# Reshaping a nanobody against a VapC toxin

The surface this nanobody covers is mostly helical, with a hydrophobic patch around a tryptophan, a charged stretch nearby, and backbone groups open to hydrogen bonding. It belongs to a bacterial VapC family toxin from a type II toxin-antitoxin system.

Target: MCEAKAQLSALIELLLWWLDDNPALSRAARELIAQPENTIFVSAATMWEIWLKASLGKLRLPAGFEPQLAAAGFESLPVSAAHARHIERLPWLHRDPFDRMLIAQAAVSGLTLLSANSALGAYGRMVHAV

Starting nanobody: QVQLVESGGGLVQAGDSLRVSCAGSGFTFSRVSMGWFRQAPGKEREFVASISWNGNTNYADSVRGRFTISRDNAESMMYLQMNSLKPEDTAVYYCAASLRPSLVSSESDEYDYWGQGTQVTVSS

This is the structural model for those sequences.
């Protein structure tokens, strides 16, 4: 049986909300993250967005951010050519290139993308709005 | 299913030390915050200590300097080392966990899961 696997960060804010105990992160999302059967991936695309925003002065990260992700047991999800090719197949329901990469990764890799953006649910079952 | 099971309670003399333990299962231990609360007969449950997912701690003033909270994420265990025990420390000690990982709150309603408690009795 294929166990449900969750990709934690559809959007940069969901990962940051978890780290900061932000009440905007739903209880349902917190339960999924705490479930021992779920493997939580953090995409290289999410990390790219984080460091891009930090380089622009639009985001400040706590000291030890990357070691903290590893300590939480979050796994890295690299971006592959197959992920990139799948973007061409996605309908134009949302234009954010980071979101589109995360959706493509979820579709290709058989993962569930956790997102606080309910509009992304229109892409299909690979997106779980939280 | 989430379970928290306390152990290590007992009867001790004033001035003694005692360590109580909490075993957690059914959740990813390294992604939660944990706490100890206690309830003496006829009194409301009160905060003792808390520890965040990455080790930040908070203590009630009445125990600061005498009690030490710690966690072992690899063994899914939390501990409370209680030194210089006083008769007023007599209570049922409860382990609690929160899905909010950075929580060090003293508020009991912010904790999602609770154990059954272990009795600590300190005689004078």
């Amino acid at each position: 049986m294929c166990e449900a696997k969750a990709q934690l960060s559809a959007l940069i804010e969901l990962l940051l909300w978890w780290l900061d105990d932000n009440p905007a992160l739903s209880r349902a999302a917190r339960e999924l993250i705490a479930q021992p059967e779920n493997t939580i991936f953090v995409s290289a695309a999410t990390m790219w967005e984080i460091w891009l925003k930090a380089s622009l002065g639009k985001l400040r990260l706590p000291a030890g951010f990357e070691p903290q992700l590893a300590a939480a047991g979050f796994e890295s999800l690299p971006v592959s050519a197959a992920h990139a090719r799948h973007i061409e197949r996605l309908p134009w329901l949302h234009r954010d290139p980071f979101d589109r990469m995360l959706i493509a990764q979820a579709a290709v890799s058989g993962l569930t993308l956790l997102s606080a953006n309910s509009a992304l649910g229109a892409y299909g079952r690979m997106v779980h709005a939280v | 299913q989430v379970q928290l099971v306390e152990s290590g309670g007992g009867l001790v003399q004033a001035g003694d030390s005692l360590r109580v333990s909490c075993a957690g299962s059914g959740f990813t231990f390294s992604r939660v915050s944990m706490g100890w609360f206690r309830q003496a007969p006829g009194k409301e449950r009160e905060f003792v200590a808390s520890i965040s997912w990455n080790g930040n701690t908070n203590y009630a003033d009445s125990v600061r300097g005498r009690f030490t909270i710690s966690r072992d994420n690899a063994e899914s265990m939390m501990y409370l080392q209680m030194n210089s025990l006083k008769p007023e420390d007599t209570a049922v000690y409860y382990c609690a966990a929160s899905l909010r990982p950075s929580l060090v709150s003293s508020e009991s309603d912010e904790y999602d899961y609770w154990g059954q408690g272990t009795q600590v009795t300190v005689s004078s």

Every structure and outcome here is computed, and none has been confirmed by experiment. Residues are numbered sequentially along each chain, not by an antibody scheme. All swaps are in the binder, and each trial is compared with the best design so far.

## Leu99 to Phe, Ser102 to Arg

What happens when CDR3 takes leucine 99 to phenylalanine and serine 102 to arginine? The pair underperforms badly in silico. Leu99 lay against the target's Arg30 and Glu31, while Ser102 hydrogen-bonded to target Leu19 and Asp21. The variant has no reliable placement, perhaps because larger side chains crowd the loop.

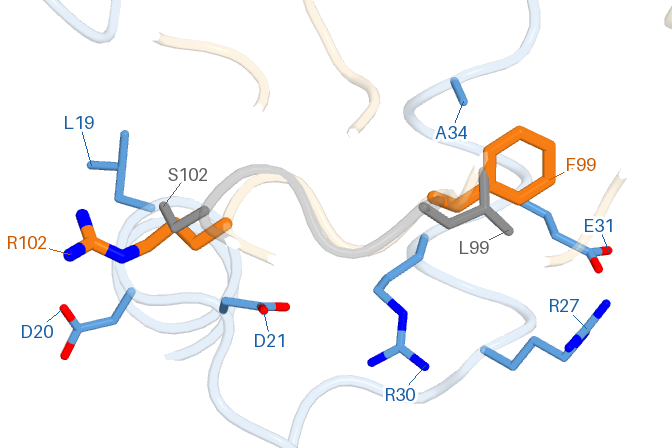
Leu99 to Phe and Ser102 to Arg near target Leu19, Asp21, Arg30 and Glu31, with old side chains gray, new ones orange and target residues blue. Dashes in these pictures mark polar contacts in a single prediction; only those that persist from model to model count as bonds in the text.

## Ser30 to Phe, Leu99 to Gln

How about serine 30 to phenylalanine in CDR1, with leucine 99 to glutamine? This is computed to be strongly unfavorable. Ser30 only grazed target Ala71 and Ala72, and no dependable model shows where a ring would go. Glutamine may pack less well than leucine against the carbon stems of the target's charged residues.

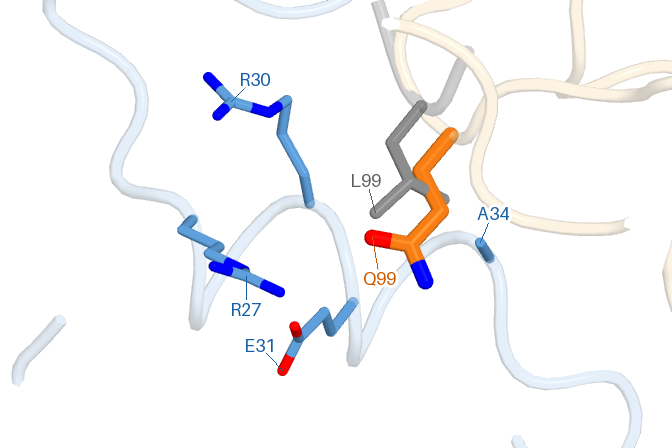
Leu99 to Gln beside target Arg27, Arg30, Glu31 and Ala34.

## Thr28 to Ile, Leu99 to Glu

What follows from threonine 28 to isoleucine and leucine 99 to glutamate? The design underperforms by far in silico, and its position becomes uncertain. Isoleucine lacks the hydroxyl that CDR1's Thr28 offered the backbone of target Ala34. Glutamate could attract target Arg30, but might also repel target Glu31.

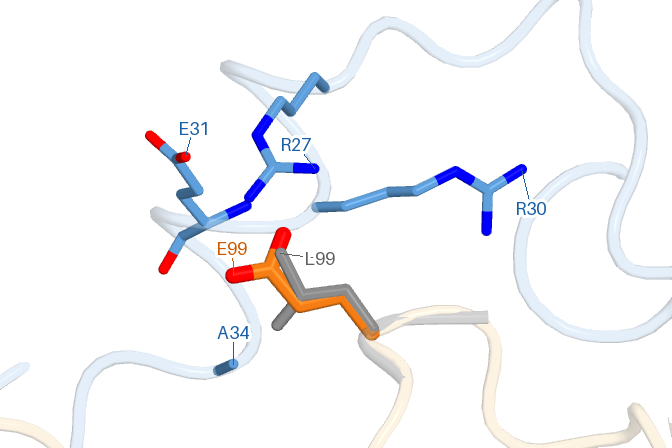
Leu99 to Glu, overlaid on the earlier pose, near target Arg30 and Glu31.

## Arg31 to Phe, Tyr113 to Gln

Where do arginine 31 to phenylalanine and tyrosine 113 to glutamine lead? They are computed to be highly unfavorable, with no settled arrangement. In CDR1, Arg31 packed against target Trp18, Ile33, Ala72 and Phe74 and hydrogen-bonded to the backbone of Ile33, Ala72 and Gly73. Phenylalanine's ring cannot donate those bonds. Tyr113 had no lasting target contact, though it might support CDR3.

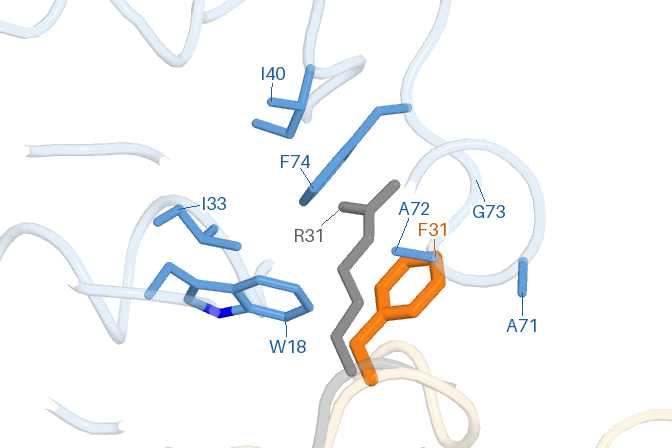
Arg31 to Phe, overlaid on the earlier pose, among target Trp18, Ile33, Ala72 and Phe74.

## Leu99 to Phe, Pro101 to Leu

And leucine 99 to phenylalanine with proline 101 to leucine? In silico, these underperform severely. Pro101 rested on target Trp18, and proline also restricts the backbone. Leucine may loosen the loop, but the complex is too uncertain to show this, and Phe99 could be responsible.

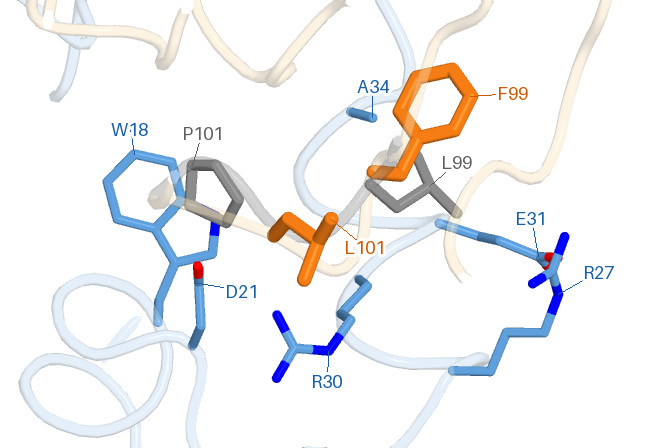
Leu99 to Phe and Pro101 to Leu, overlaid on the earlier pose, near target Trp18, Arg30 and Glu31.

## Leu99 to Ala, Leu103 to Ile

What do leucine 99 to alanine and leucine 103 to isoleucine do? The effect is computed to be very unfavorable, leaving no trustworthy placement. Alanine offers little packing surface. Leu103 bonded to target Asp21 through its backbone, which isoleucine's branching close to the main chain might disturb.

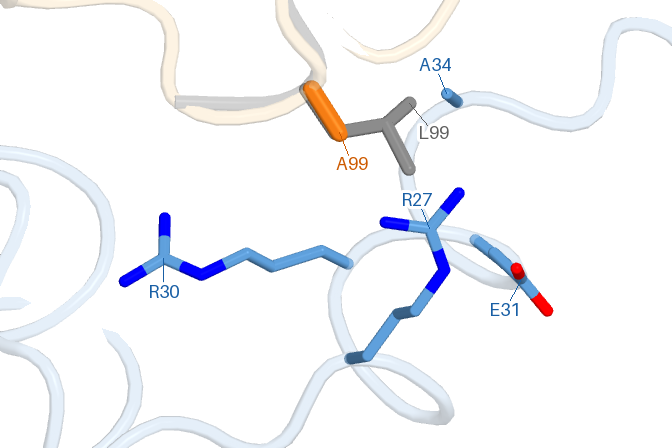
Leu99 to Ala, overlaid on the earlier pose, facing target Arg30 and Glu31.

## Arg31 to Gln, Arg100 to Lys

How does the binder take arginine 31 to glutamine and arginine 100 to lysine? It underperforms heavily in silico, without a clear docking position. Glutamine can donate hydrogen bonds but may be too short to reach Arg31's partners. Lysine keeps the charge of Arg100, which leaned on target Arg30.

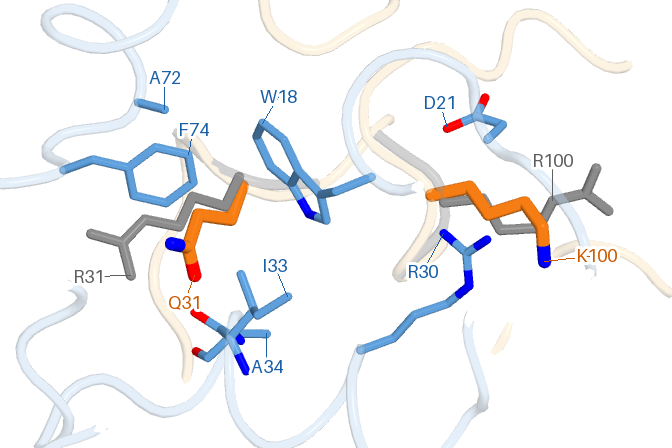
Arg31 to Gln and Arg100 to Lys, overlaid on the earlier pose, near target Trp18, Arg30 and Ile33.

## Arg31 to Phe, Arg100 to Glu

What about arginine 31 to phenylalanine with arginine 100 to glutamate? These are computed to be deeply unfavorable, and the placement is again doubtful. Position 31 gives up its side-chain donors, while position 100 turns negative near both Arg30 and Asp21 of the target.

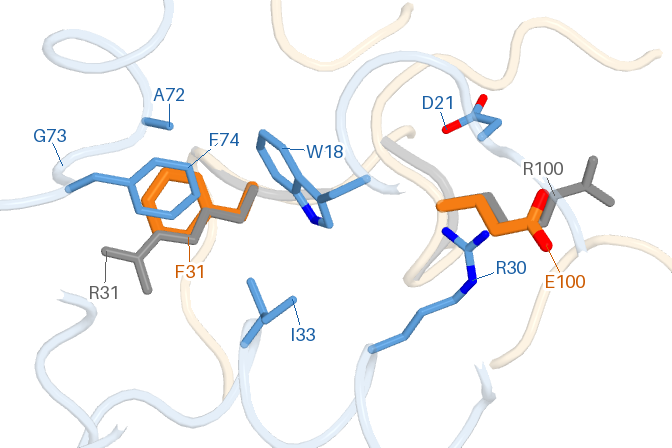
Arg31 to Phe and Arg100 to Glu, overlaid on the earlier pose, near target Trp18, Asp21 and Arg30.

## Thr28 to Ile, Leu99 to Gln

What if threonine 28 to isoleucine accompanies leucine 99 to glutamine? The variant underperforms sharply in silico and cannot be placed reliably. It loses the hydroxyl near target Ala34 and the leucine against target Arg30 and Glu31, so removing the charge from trial 3's position 99 is no remedy.

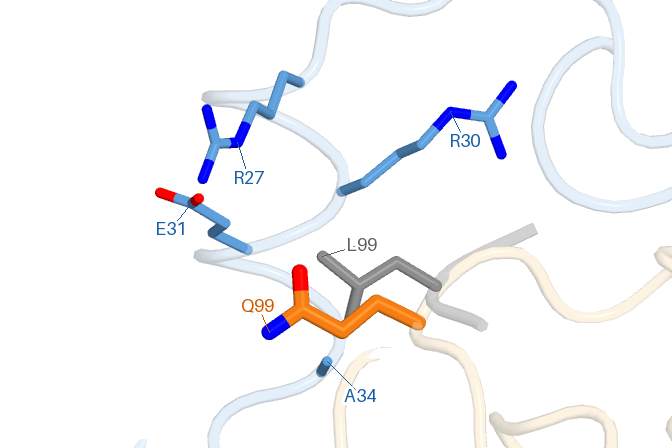
Leu99 to Gln next to target Arg30, Glu31 and Ala34.

## Leu99 to Val, Asp112 to Ser

How do leucine 99 to valine and aspartate 112 to serine fare? They are computed to be unfavorable by a wide margin, with no credible complex. Valine is hydrophobic but shorter, and neutral serine cannot keep Asp112's salt bridge from CDR3 to target Arg27.

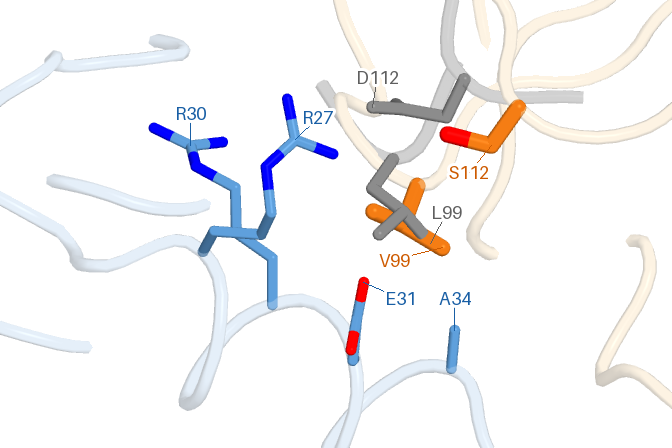
Leu99 to Val and Asp112 to Ser near target Arg27, Arg30 and Glu31.

## Trp53 to Gly, Thr57 to Ala

What comes of tryptophan 53 to glycine and threonine 57 to alanine in CDR2? The design underperforms in silico, plainly though less steeply, and its placement is unresolved. Trp53 covered target Trp18, Gln68, Ala71 and Ala72, which glycine would leave bare. Thr57 had no regular contact, making the missing ring the likelier cause.

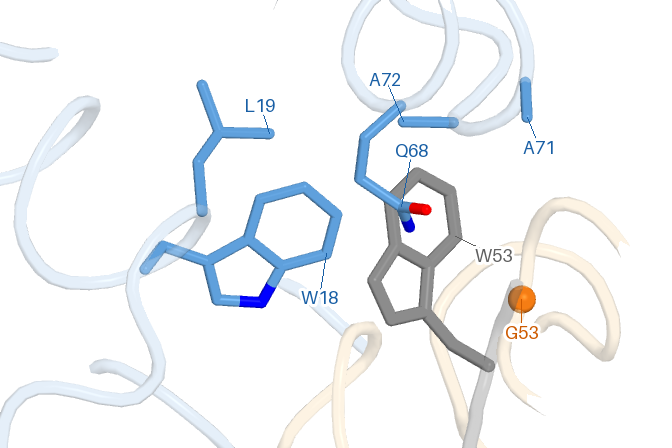
Trp53 to Gly opposite target Trp18, Gln68, Ala71 and Ala72.

## Gly26 to Leu, Trp53 to Phe

What results from glycine 26 to leucine and tryptophan 53 to phenylalanine? The pair is computed to be strongly favorable, and both swaps are carried forward. Phe53 keeps tryptophan's partners and adds target Leu19, suggesting that the smaller ring seats better. Leu26, in CDR1, merely brushes target Gln35 and Pro36 as glycine did, but could influence the loop's shape, so neither swap earns sole credit.

Elsewhere, binder Ser30 settles against target Ala72, Arg31 bonds to the backbone of target Asn38, and Leu99 reaches target Arg27. Binder Arg100 leaves target Arg30 and now rests on Asp21.

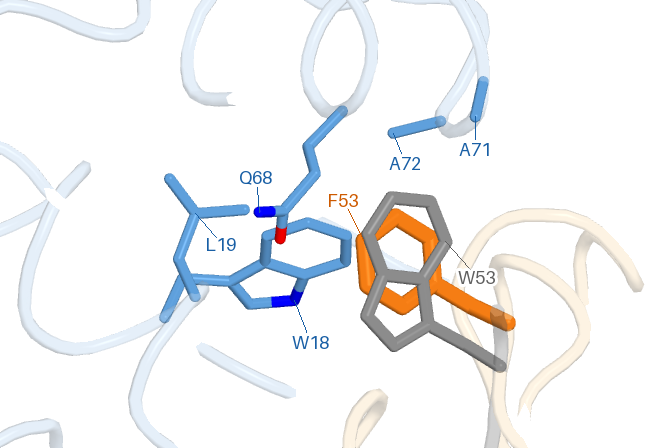
Trp53 to Phe among target Trp18, Leu19, Gln68, Ala71 and Ala72.

## Arg31 to Tyr, Ser102 to His

How does this design respond to arginine 31 to tyrosine and serine 102 to histidine? It underperforms greatly in silico, with no firm placement. Tyrosine's hydroxyl probably cannot replace arginine's spread of backbone bonds, and histidine may be too bulky where serine bonded to target Leu19's backbone.

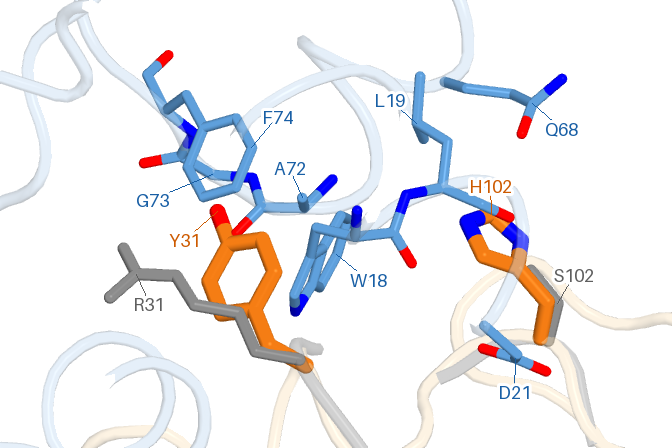
Arg31 to Tyr and Ser102 to His, overlaid on the earlier pose, near target Trp18, Leu19 and Asp21.

## Arg31 to Leu, Arg100 to Ile

And arginine 31 to leucine with arginine 100 to isoleucine? The outcome is computed to be severely unfavorable, and the complex is poorly defined. Leucine could pack, but its side chain cannot hydrogen-bond. Isoleucine removes the positive charge beside target Asp21.

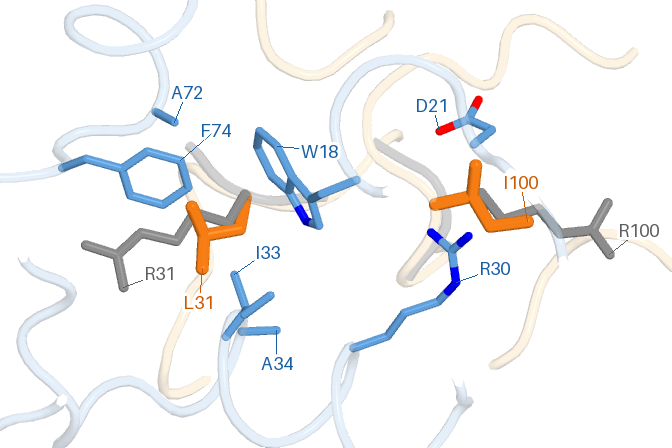
Arg31 to Leu and Arg100 to Ile, overlaid on the earlier pose, near target Trp18, Asp21 and Ile33.

## Leu99 to Ile, Asp112 to Glu

What happens with leucine 99 to isoleucine and aspartate 112 to glutamate? The variant underperforms by a large margin in silico. Yet Ile99 keeps leucine's partners and adds target Ala34, Glu112 retains the salt bridge, and binder Asn54 gains a hydrogen bond to target Gln68. Binder Thr28 loses its side-chain bond to target Ala34, but these contacts do not explain so large a drop.

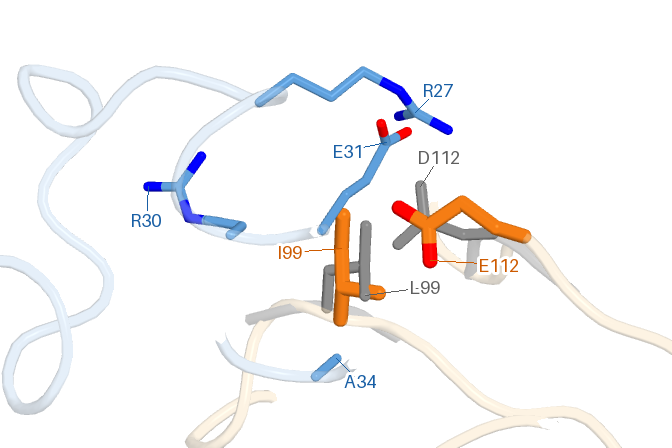
Leu99 to Ile and Asp112 to Glu beside target Arg27, Arg30, Glu31 and Ala34.

## Ser30 to Arg, Arg100 to Lys

Where do serine 30 to arginine and arginine 100 to lysine take the design? It clearly outperforms the best design so far in silico, and both swaps are kept. Binder Arg30 trades serine's hydrogen bond to target Ala72's backbone for packing across Ala72 and Gly73. Lys100 stays against target Asp21. Binder Thr28 loses its side-chain bond but packs on target Ala34 and Pro36. Broader CDR1 packing may explain the gain, although neither swap is tested alone.

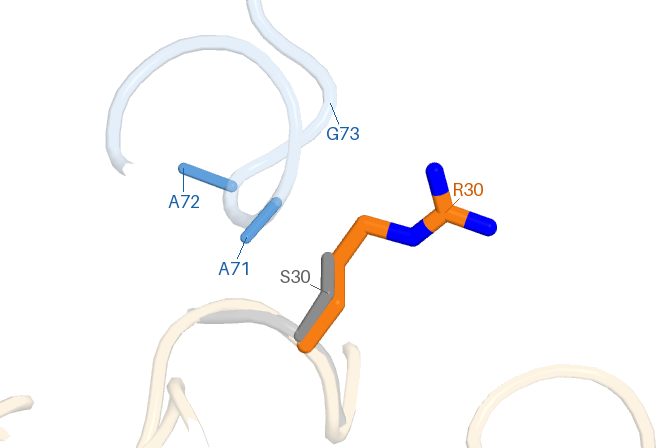
Ser30 to Arg beside target Ala71, Ala72 and Gly73.

## The resulting design

The best design overall carries Leu26, Arg30, Phe53 and Lys100. It far outperforms the start in silico, with a moderately confident predicted interface.

Its sequence: QVQLVESGGGLVQAGDSLRVSCAGSLFTFRRVSMGWFRQAPGKEREFVASISFNGNTNYADSVRGRFTISRDNAESMMYLQMNSLKPEDTAVYYCAASLKPSLVSSESDEYDYWGQGTQVTVSS

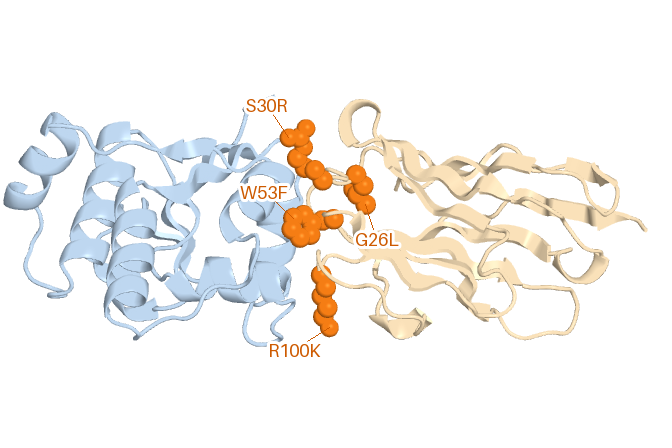
The final complex, target pale blue and binder pale orange, with side chains that differ from the start as orange spheres.

## What the target asks of a binder

Because the swaps come in pairs, each preference is an inference. The predictions favor an aromatic ring at binder position 53, preferably phenylalanine alongside Leu26, on the patch around target Trp18. They favor arginine at 31, whose long stem packs while its tip bonds to the target's backbone, supported by Thr28 and an arginine at 30.

In CDR3, they favor leucine at 99 against the target's charged helix, proline at 101 on target Trp18, and aspartate at 112 opposite target Arg27. A positive residue at 100, small Ser102 and the backbone of Leu103 gather around target Asp21.

The predictions argue against stripping the ring from 53, enlarging 102, or replacing Arg31 or Leu99. Every variant altering either of those last two underperforms badly in silico, even the one with isoleucine at 99.